Designing a minibinder against an EthD domain-containing protein

The target is a bacterial EthD domain-containing protein.

Target sequence: MNTSAASVVVYVTYQGTPQDRFDRDYYVAVHLPLVRKAWGSYGLLSVTALFPTPARDGTVALCQCIFRDEDAVEAALASPEASAVMADGPRYTALAPRRFRAVAL

Starting binder sequence: GKKPPLFFNFDDFSAKELENLSDLLIMAFADFVKLQKDKIDEFTVSMKGPDQESLKRLKESMEKIVEKILKEKQ

Co-folded model of the target and the binder:
Amino acid sequence: MNTSAASVVVYVTYQGTPQDRFDRDYYVAVHLPLVRKAWGSYGLLSVTALFPTPARDGTVALCQCIFRDEDAVEAALASPEASAVMADGPRYTALAPRRFRAVAL
Amino acid sequence: GKKPPLFFNFDDFSAKELENLSDLLIMAFADFVKLQKDKIDEFTVSMKGPDQESLKRLKESMEKIVEKILKEKQ
């Protein structure tokens, strides 16, 4: 019997170069609060942004989203609020988000 | 309780992308483990992806961070 009590983590990464626009201030001050508002009721527990220092080719930004459980992740991604989260992307970058997650086996 | 194995699938990432992601991912993962330490006794990590050397280095680094954080659980 596989009964999980552990949270689930979803990573969102943006791959590019220092020449690709990524508005860090907007991301932290506007986008992440939008994400928390959109998905807090679906079990999102935490959203944290990380940026390379100094800027370099490869990963421009990494976001860690912690959800209560796997059902919470699925509900958030299927929610009507998810469209607003995705539509906000062009406000801070033209780079496409790449997602992966750590899941219990 | 049973220890939860965590699985990462990096099939969509090149070796160079994994290398460039690794330091940020390790930092983010450490934060995740700290937030979970009251619920876990041990994490194990497994990974799938295109470059075994990059995966081995990342896995080893993540496991070291887990070990350190869980030792500080007291």
């Amino acid at each position: 019997m596989n009964t999980s009590a552990a949270s689930v983590v979803v990573y969102v990464t943006y791959q590019g170069t220092p020449q690709d626009r990524f508005d860090r201030d907007y991301y932290v001050a506007v986008h992440l609060p939008l994400v928390r508002k959109a998905w807090g009721s679906y079990g999102l527990l935490s959203v944290t942004a990380l940026f390379p220092t100094p800027a370099r080719d490869g990963t421009v930004a990494l976001c860690q989203c912690i959800f209560r459980d796997e059902d919470a992740v699925e509900a958030a991604l299927a929610s009507p609020e998810a469209s607003a989260v995705m539509a906000d992307g062009p406000r801070y970058t033209a780079l496409a988000p790449r997602r992966f997650r750590a899941v219990a086996l | 309780g049973k220890k939860p194995p965590l699985f990462f699938n990096f099939d969509d990432f090149s070796a160079k992308e994994l290398e460039n992601l690794s330091d940020l991912l390790i930092m983010a993962f450490a934060d995740f483990v700290k937030l979970q330490k009251d619920k876990i006794d041990e994490f194990t990590v497994s990974m799938k992806g295109p470059d075994q050397e990059s995966l081995k280095r990342l896995k080893e680094s993540m496991e070291k961070i887990v070990e350190k954080i869980l030792k500080e659980k007291q």

Every structure and binding outcome here is computed, with no experimental measurement behind it.

1. The first design changes binder Leu25 to Phe and Ala28 to Ser, both in the first helix. Leu25 rests against target Tyr11 and Phe100, while Ala28 meets Leu50 and Gln64, hydrogen-bonding to the latter through its backbone. How does binding shift, if at all? Prediction: It shifts sharply downward. The model cannot place this binder reliably. Crowding against the target's sheet is plausible, but neither change can be blamed alone. The starting design remains the running best.

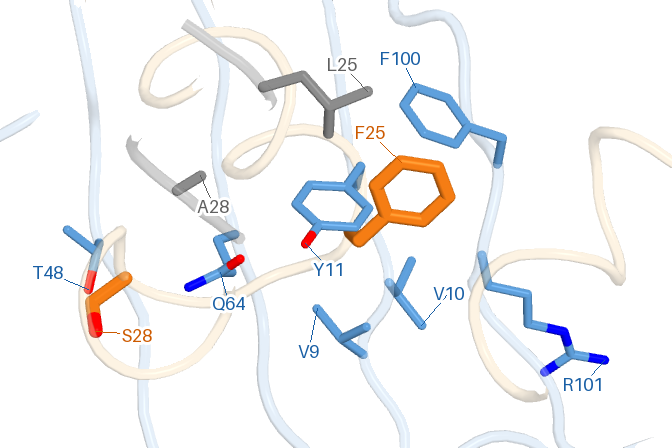
Leu25 to Phe and Ala28 to Ser, laid onto the earlier pose, with old side chains gray, new ones orange and target residues, including Tyr11, Gln64 and Phe100, blue. In every panel, a dashed line is a polar contact in that particular model; the text goes by what most predictions agree on, which may be fewer bonds.

2. Binder Pro5, in the first strand, shares a backbone hydrogen bond with target Leu105. Is binding increased, decreased or unchanged by Pro5 to Ser? Prediction: Increased, and this becomes the running best. Serine keeps the bond. Target Thr13 now meets binder Leu21 instead of Phe13, and binder Phe7 loses its packing against Val103. Serine may suit a pairing strand better than rigid proline does.

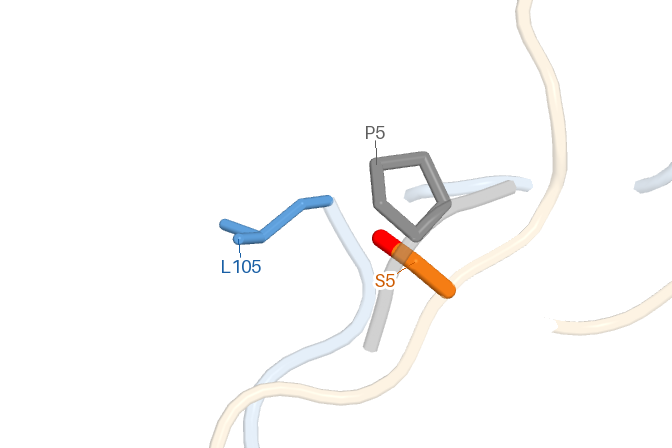
Pro5 to Ser beside target Leu105, with the old binder laid onto the new pose.

3. Binder Asn20, in the helix, lies against target Gly58 and makes a backbone hydrogen bond to Thr59. Does Asn20 to Phe make binding stronger or weaker? Prediction: Neither; about equal, so the running best stands. Phenylalanine preserves both contacts, which suggests that they do not depend on asparagine's amide.

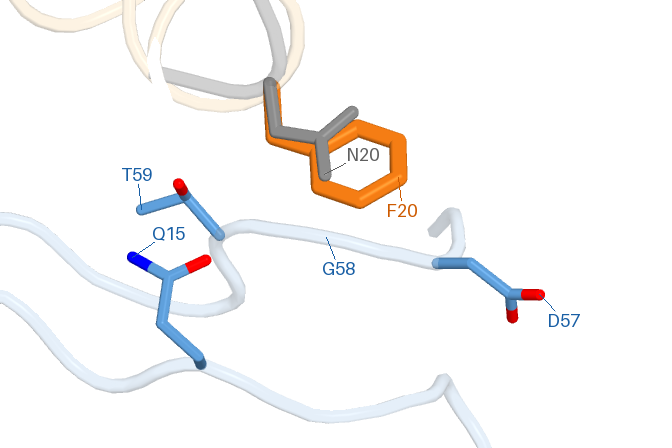
Asn20 to Phe near target Gln15, Asp57, Gly58 and Thr59.

4. Binder Glu17 forms a salt bridge from the helix to target Arg98. Is Glu17 to Gln expected to enhance or reduce affinity? Prediction: Expected to reduce it greatly, and the change is dropped. Glutamine still hydrogen-bonds to Arg98, and binder Leu21 gains contact with target Thr59. Since glutamine is similar in size but neutral, the missing negative charge is the likely cause.

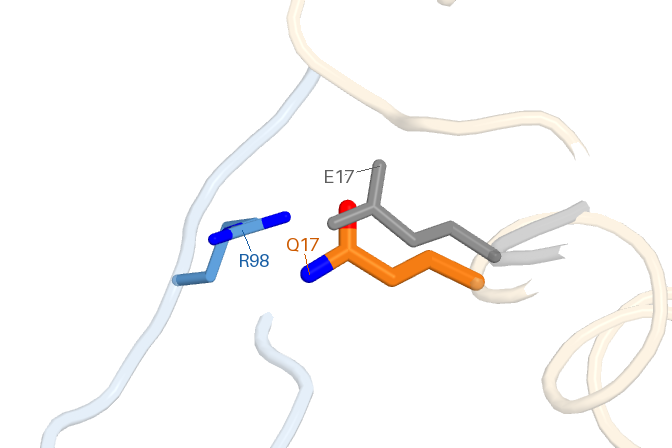
Glu17 to Gln opposite target Arg98.

5. Binder Asp31, further along the helix, only grazes target Thr48, Leu50 and Gln64. Following Asp31 to Glu, how does the design compare with the running best? Prediction: It binds better and takes over. Glu31 merely brushes Gln64. Elsewhere, binder Phe7 regains its packing against target Val103, and Asn20 adds hydrogen bonds to the backbone of target Asp57 and Thr59, while binder Leu6 and Phe8 each lose some packing. Glutamate's greater preference for helices may contribute, as its own contacts explain little.

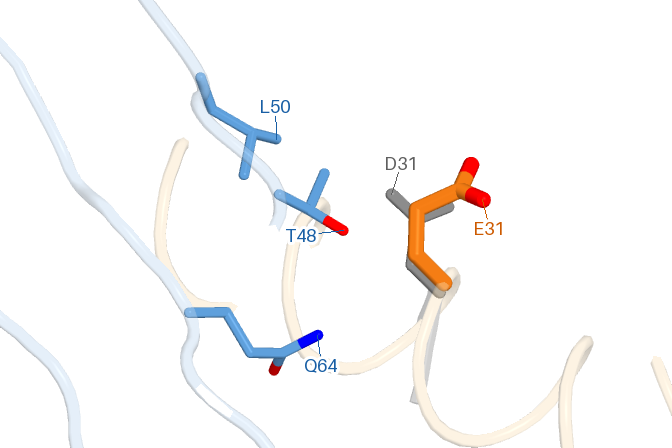
Asp31 to Glu near target Thr48, Leu50 and Gln64.

6. This design returns binder Glu31 to Asp and changes Gln36 to Asn. Both helix residues make only light contact, Glu31 with target Gln64 and Gln36 with Ala5 and Ala6. Which way, if any, does binding shift? Prediction: Steeply downward, and neither change is kept. Asp31 still brushes Gln64, while Asn36 has no lasting partner. Both shorter residues are poorer helix formers, so the cost may lie within the binder.

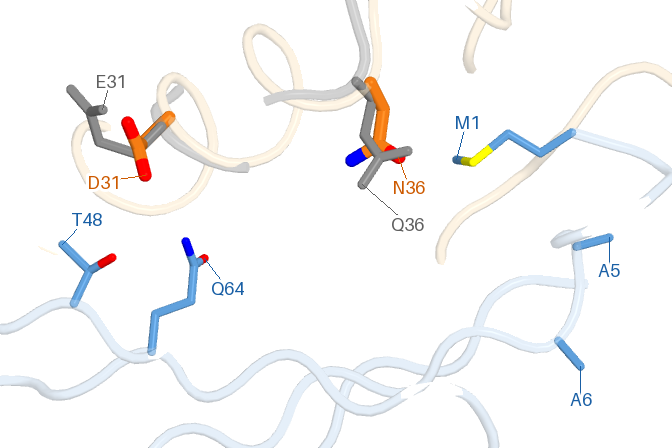
Glu31 to Asp and Gln36 to Asn, with target Ala5, Ala6, Thr48 and Gln64.

7. Binder Phe7 pairs its strand backbone with target Val103 and leans against Val103 and Leu105. Does Phe7 to Gln leave binding increased, decreased or unchanged? Prediction: Decreased, so Phe7 stays. Glutamine retains the backbone bond and the Leu105 contact but gives up packing against Val103. Binder Asn9 gains a backbone bond with target Arg101 and Phe13 reaches Thr13, while binder Asn20 loses hydrogen bonds to Asp57 and Thr59. The losses appear to outweigh the gains.

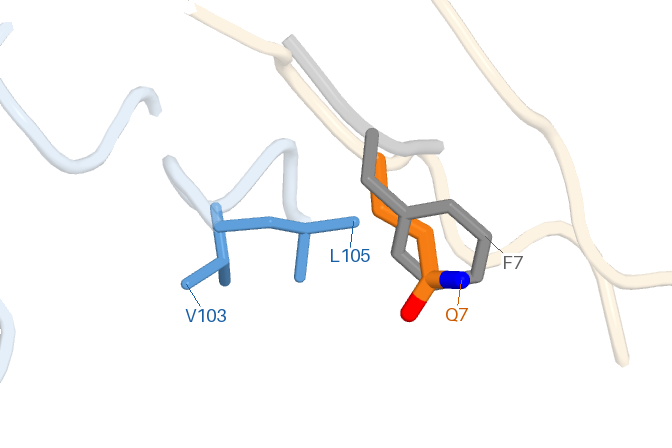
Phe7 to Gln beside target Val103 and Leu105.

8. Binder Gln36 to Asn now comes alone, at the helix position that skims target Ala5 and Ala6. Is binding stronger or weaker? Prediction: Weaker, and the running best stands. Asn36 again finds no steady contact, perhaps through shorter reach or a less stable helix. The drop is smaller than in design 6, suggesting that reverting Glu31 adds to the loss there.

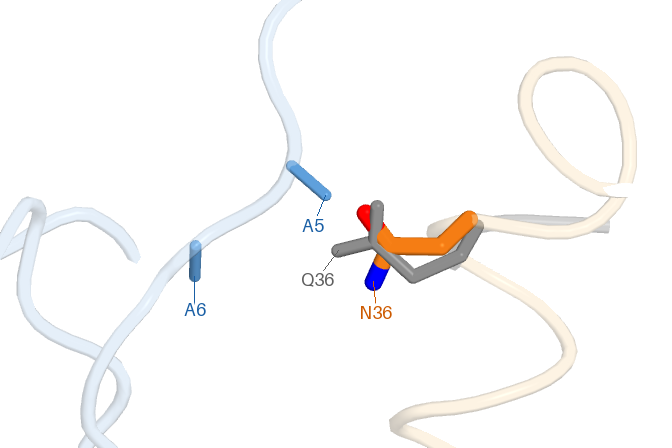
Gln36 to Asn near target Ala5 and Ala6.

9. Binder Gln36 to Ala is paired with Lys39 to Ala. Gln36 skims target Ala5 and Ala6, and Lys39, in a loop, grazes target Met1, Asn2 and Ser4. Should the pair enhance or reduce affinity? Prediction: Expected to reduce it greatly, and both are discarded. No dependable bound arrangement emerges. Such faint contacts do not explain so large a loss, and because alanine favors helices, helix preference alone cannot account for the results involving position 36.

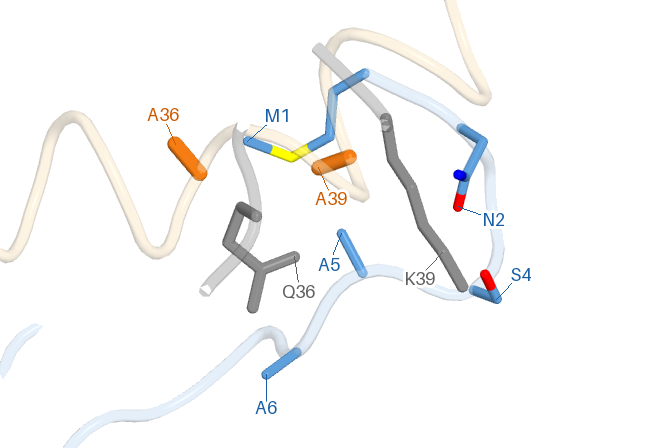
Gln36 to Ala and Lys39 to Ala, laid onto the earlier pose near target Met1, Asn2, Ser4, Ala5 and Ala6.

10. Binder Met27, in the helix, sits against target Leu50. After Met27 to Leu, how does binding compare with the running best? Prediction: It is comparable, and Met27 stays. Leucine holds the same contact, and binder Leu24 also reaches Leu50. Either hydrophobic side chain seems adequate to cover this spot.

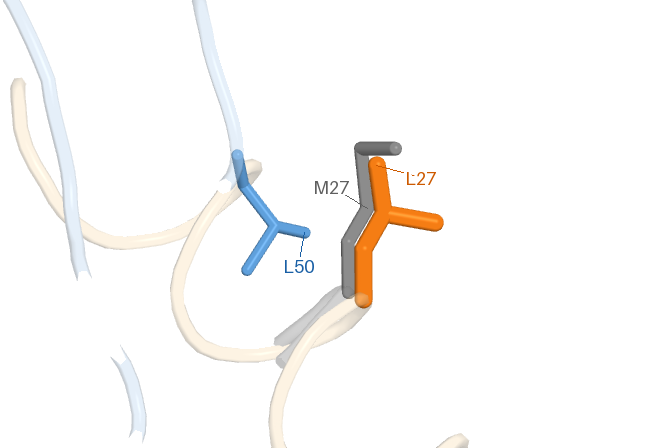
Met27 to Leu against target Leu50.

11. This design changes binder Pro4 to Val and Leu21 to Ile. Pro4, in the strand, has no regular target contact, whereas Leu21, in the helix, nestles among target Thr13, Leu62 and Phe100. How does binding shift, if at all? Prediction: It shifts upward, and both changes carry forward. Val4 now meets target Ala104, and Ile21 keeps leucine's partners. Binder Leu24 gains Leu50, while Phe7 loses its packing against Val103. Valine suits a strand and adds a nonpolar contact, but the two changes' contributions cannot be separated.

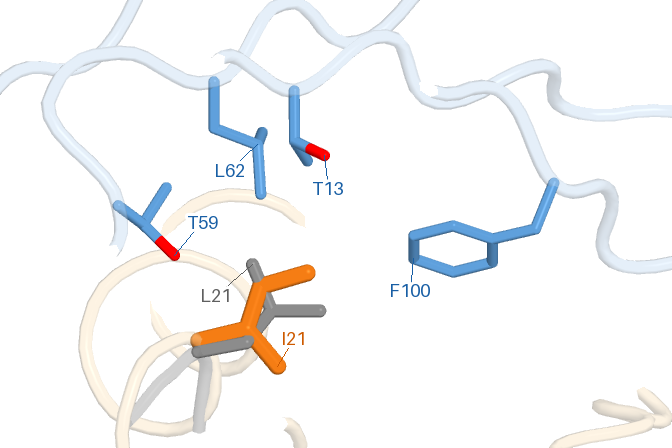
Leu21 to Ile among target Thr13, Thr59, Leu62 and Phe100.

12. Binder Phe7 to Gln returns on the new running best, where Phe7 bonds to target Val103 through the backbone but rests only against Leu105. Is binding increased, decreased or unchanged? Prediction: Essentially unchanged, and the change is not adopted. Glutamine preserves both contacts, while binder Asn9, Phe13 and Ala28 gain contacts with target Arg101, Thr13 and Leu50, respectively. Unlike in design 7, there is no Val103 packing to lose, which may explain the tolerance.

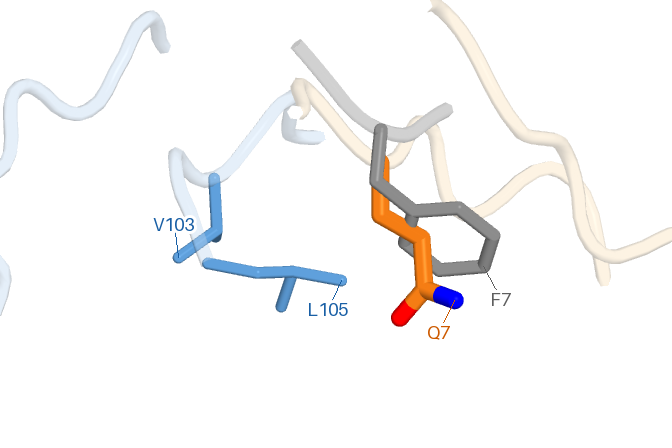
Phe7 to Gln with target Val103 and Leu105.

13. Binder Lys39 to Ala and Pro50 to Gly both fall in loops. Lys39 now grazes target Thr3, and Pro50 has no consistent partner. Is binding stronger or weaker? Prediction: Neither; about equal, so the running best stands. Neither new residue holds a target contact, suggesting that both positions are peripheral. This points toward Gln36 as the sensitive position in design 9, although the background differs.

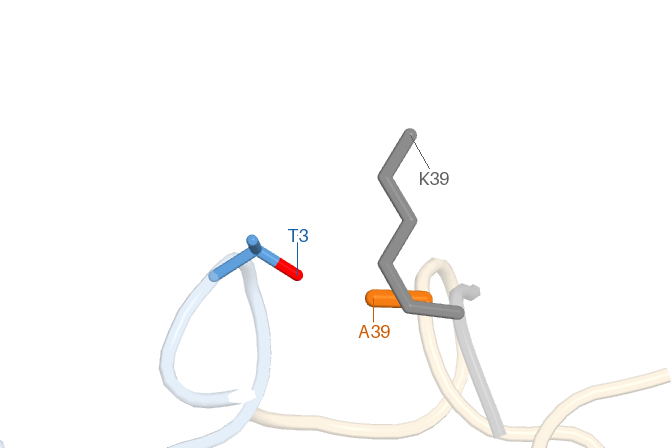
Lys39 to Ala near target Thr3.

14. Binder Asp23 to Gln comes with Ala28 to Ser, both in the helix. Asp23 forms a salt bridge with target Arg56, and Ala28 touches Gln64 and bonds to it through the backbone. Is the pair expected to enhance or reduce affinity? Prediction: Expected to reduce it greatly, and neither is kept. The salt bridge becomes a hydrogen bond, and Ser28 adds a hydrogen bond to Gln64 and contact with target Leu50. Binder Asn20 also loses its backbone bond to Arg56. The lost charge, the added hydroxyl or both could be responsible.

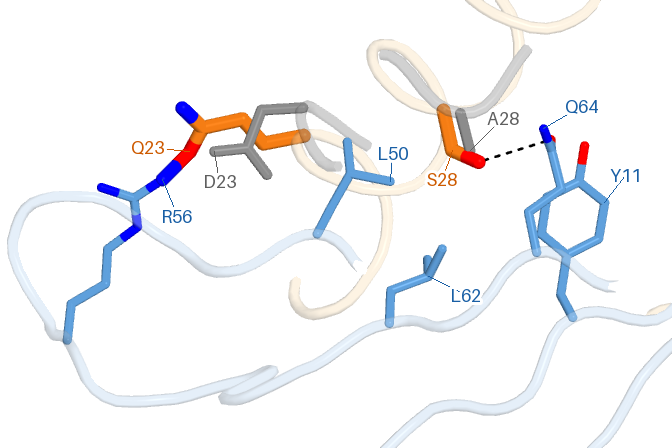
Asp23 to Gln and Ala28 to Ser, with target Leu50, Arg56 and Gln64.

15. Binder Ala28 to Ser is now made alone, replacing the methyl group that lies against target Gln64. How does this compare with the running best? Prediction: It binds far worse, so Ala28 stays. Serine keeps alanine's contacts, adds a hydrogen bond to Gln64 and reaches target Leu50. Among other shifts, binder Leu24 loses Leu50 and Leu6 loses Ala102. Burying a hydroxyl in this tight, partly hydrophobic spot probably costs more than the new bond returns. This change alone could account for the losses in designs 1 and 14.

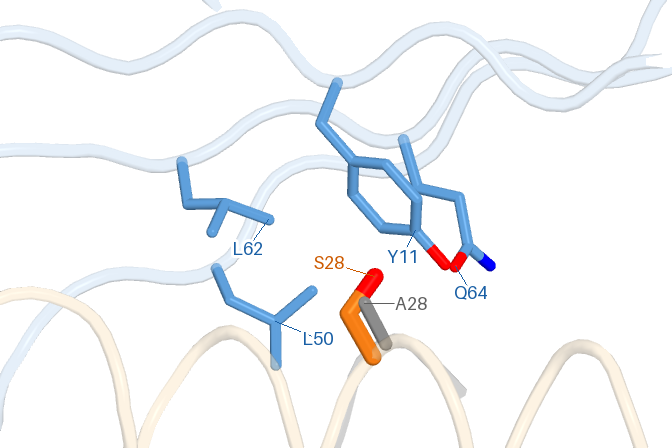
Ala28 to Ser among target Tyr11, Leu50, Leu62 and Gln64.

16. Binder Asn20 now makes backbone hydrogen bonds to target Arg56 and Thr59 and lies against Gly58. Does binding shift with Asn20 to Ile, and which way? Prediction: It shifts far downward, and the change is dropped. Isoleucine touches Gly58 and Thr59, but the hydrogen bonds disappear. Phenylalanine is tolerated in design 3, so hydrophobicity alone is an unlikely cause. Isoleucine's branching next to the backbone may instead disturb how the helix meets this target loop.

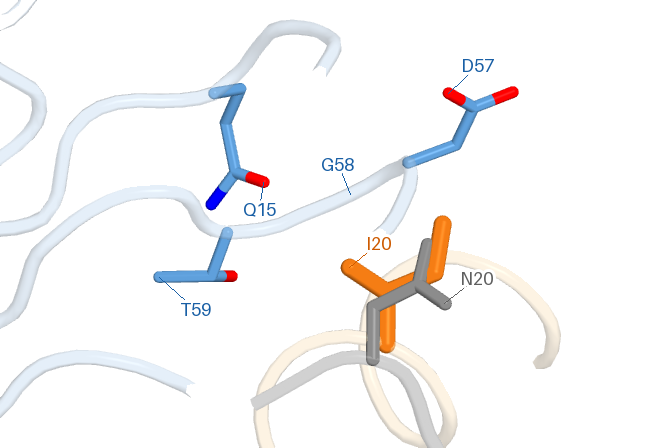
Asn20 to Ile near target Gln15, Asp57, Gly58 and Thr59.

17. This design changes binder Phe7 to Leu and Leu24 to Lys. Phe7 pairs with target Val103 and touches Leu105, while Leu24 projects from the helix into a pocket of target Leu50, Phe51, Pro52, Thr59 and Leu62. Is binding increased, decreased or unchanged? Prediction: Greatly decreased, and both changes are discarded. The model finds no convincing placement. A charge in that largely nonpolar pocket is a plausible cause, though this design does not isolate it.

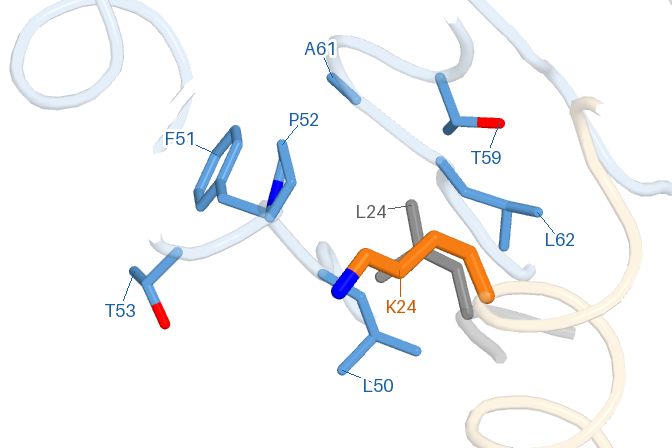
Leu24 to Lys with target Leu50, Phe51, Pro52, Thr59 and Leu62.

18. Binder Leu24 to Tyr offers an aromatic ring to the same pocket. Is binding stronger or weaker? Prediction: Much weaker, so Leu24 stays. Tyrosine keeps target Pro52, Thr59 and Leu62, loses Leu50 and Phe51, and both touches and hydrogen-bonds to Arg56. Arg56 in turn loses its salt bridge with binder Asp23 and its bond with Asn20. The ring seems too large for the pocket and appears to disrupt the neighboring polar contacts.

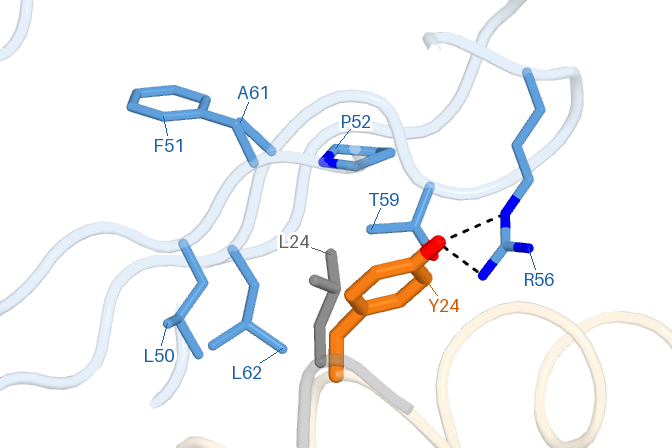
Leu24 to Tyr with target Leu50, Phe51, Pro52, Arg56, Thr59 and Leu62.

19. Binder Ala28 to Thr replaces the small helix residue that touches and backbone-bonds to target Gln64. Should it enhance or reduce affinity? Prediction: Expected to reduce it greatly, and it is not kept. Threonine retains those contacts and adds target Leu50 and Leu62, yet, as with serine, binder Leu24 loses Leu50 and Leu6 loses Ala102. Both replacements add bulk and a hydroxyl, which this site apparently accommodates poorly.

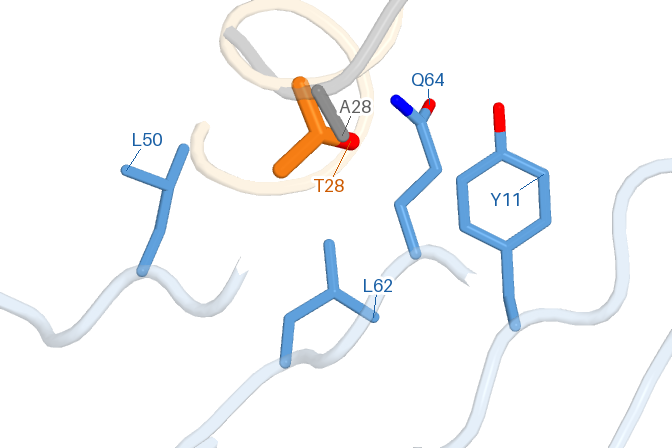
Ala28 to Thr among target Tyr11, Leu50, Leu62 and Gln64.

The overall best is design 11, which carries Pro4 to Val, Pro5 to Ser, Leu21 to Ile and Asp31 to Glu. It is predicted to bind far better than the start, with a confidently modelled interface.

Final binder sequence: GKKVSLFFNFDDFSAKELENISDLLIMAFAEFVKLQKDKIDEFTVSMKGPDQESLKRLKESMEKIVEKILKEKQ

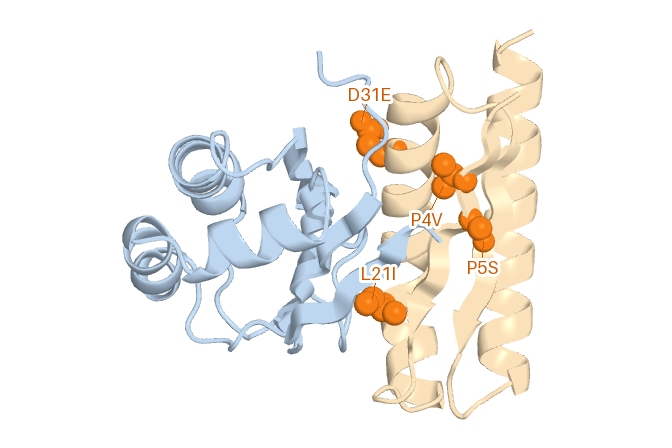
The final complex, with the target pale blue, the binder pale orange and side chains that differ from the start as orange spheres.

The predictions favor a binder that pairs a strand with the target's C-terminal segment and lays a helix across its sheet. In the strand, binder Ser5 and Phe7 supply backbone hydrogen bonds, while Val4, Leu6 and Phe8 supply nonpolar packing. Serine is preferred to proline at position 5, and the value of the ring at position 7 depends on the background. Binder Phe10, Phe13, Ile21 and Leu25 gather around target Phe100, and binder Phe32 covers Val9 and Ile66, though none of these is tested alone.

Along the binder's helix, the predictions favor a negative charge at position 17 facing target Arg98, leucine in the pocket at 24, methionine or leucine at 27 and a small alanine at 28. Binder Asp23 pairs with target Arg56, although its separate contribution is unresolved. Binder Glu31 and Gln36 are preferred to their shorter counterparts despite slight contact. The changes to avoid are neutralizing position 17, placing isoleucine at 20, putting tyrosine or probably a charge at 24, and adding a hydroxyl at 28. Against this target, extra contacts often fail to improve predicted binding when they displace existing ones.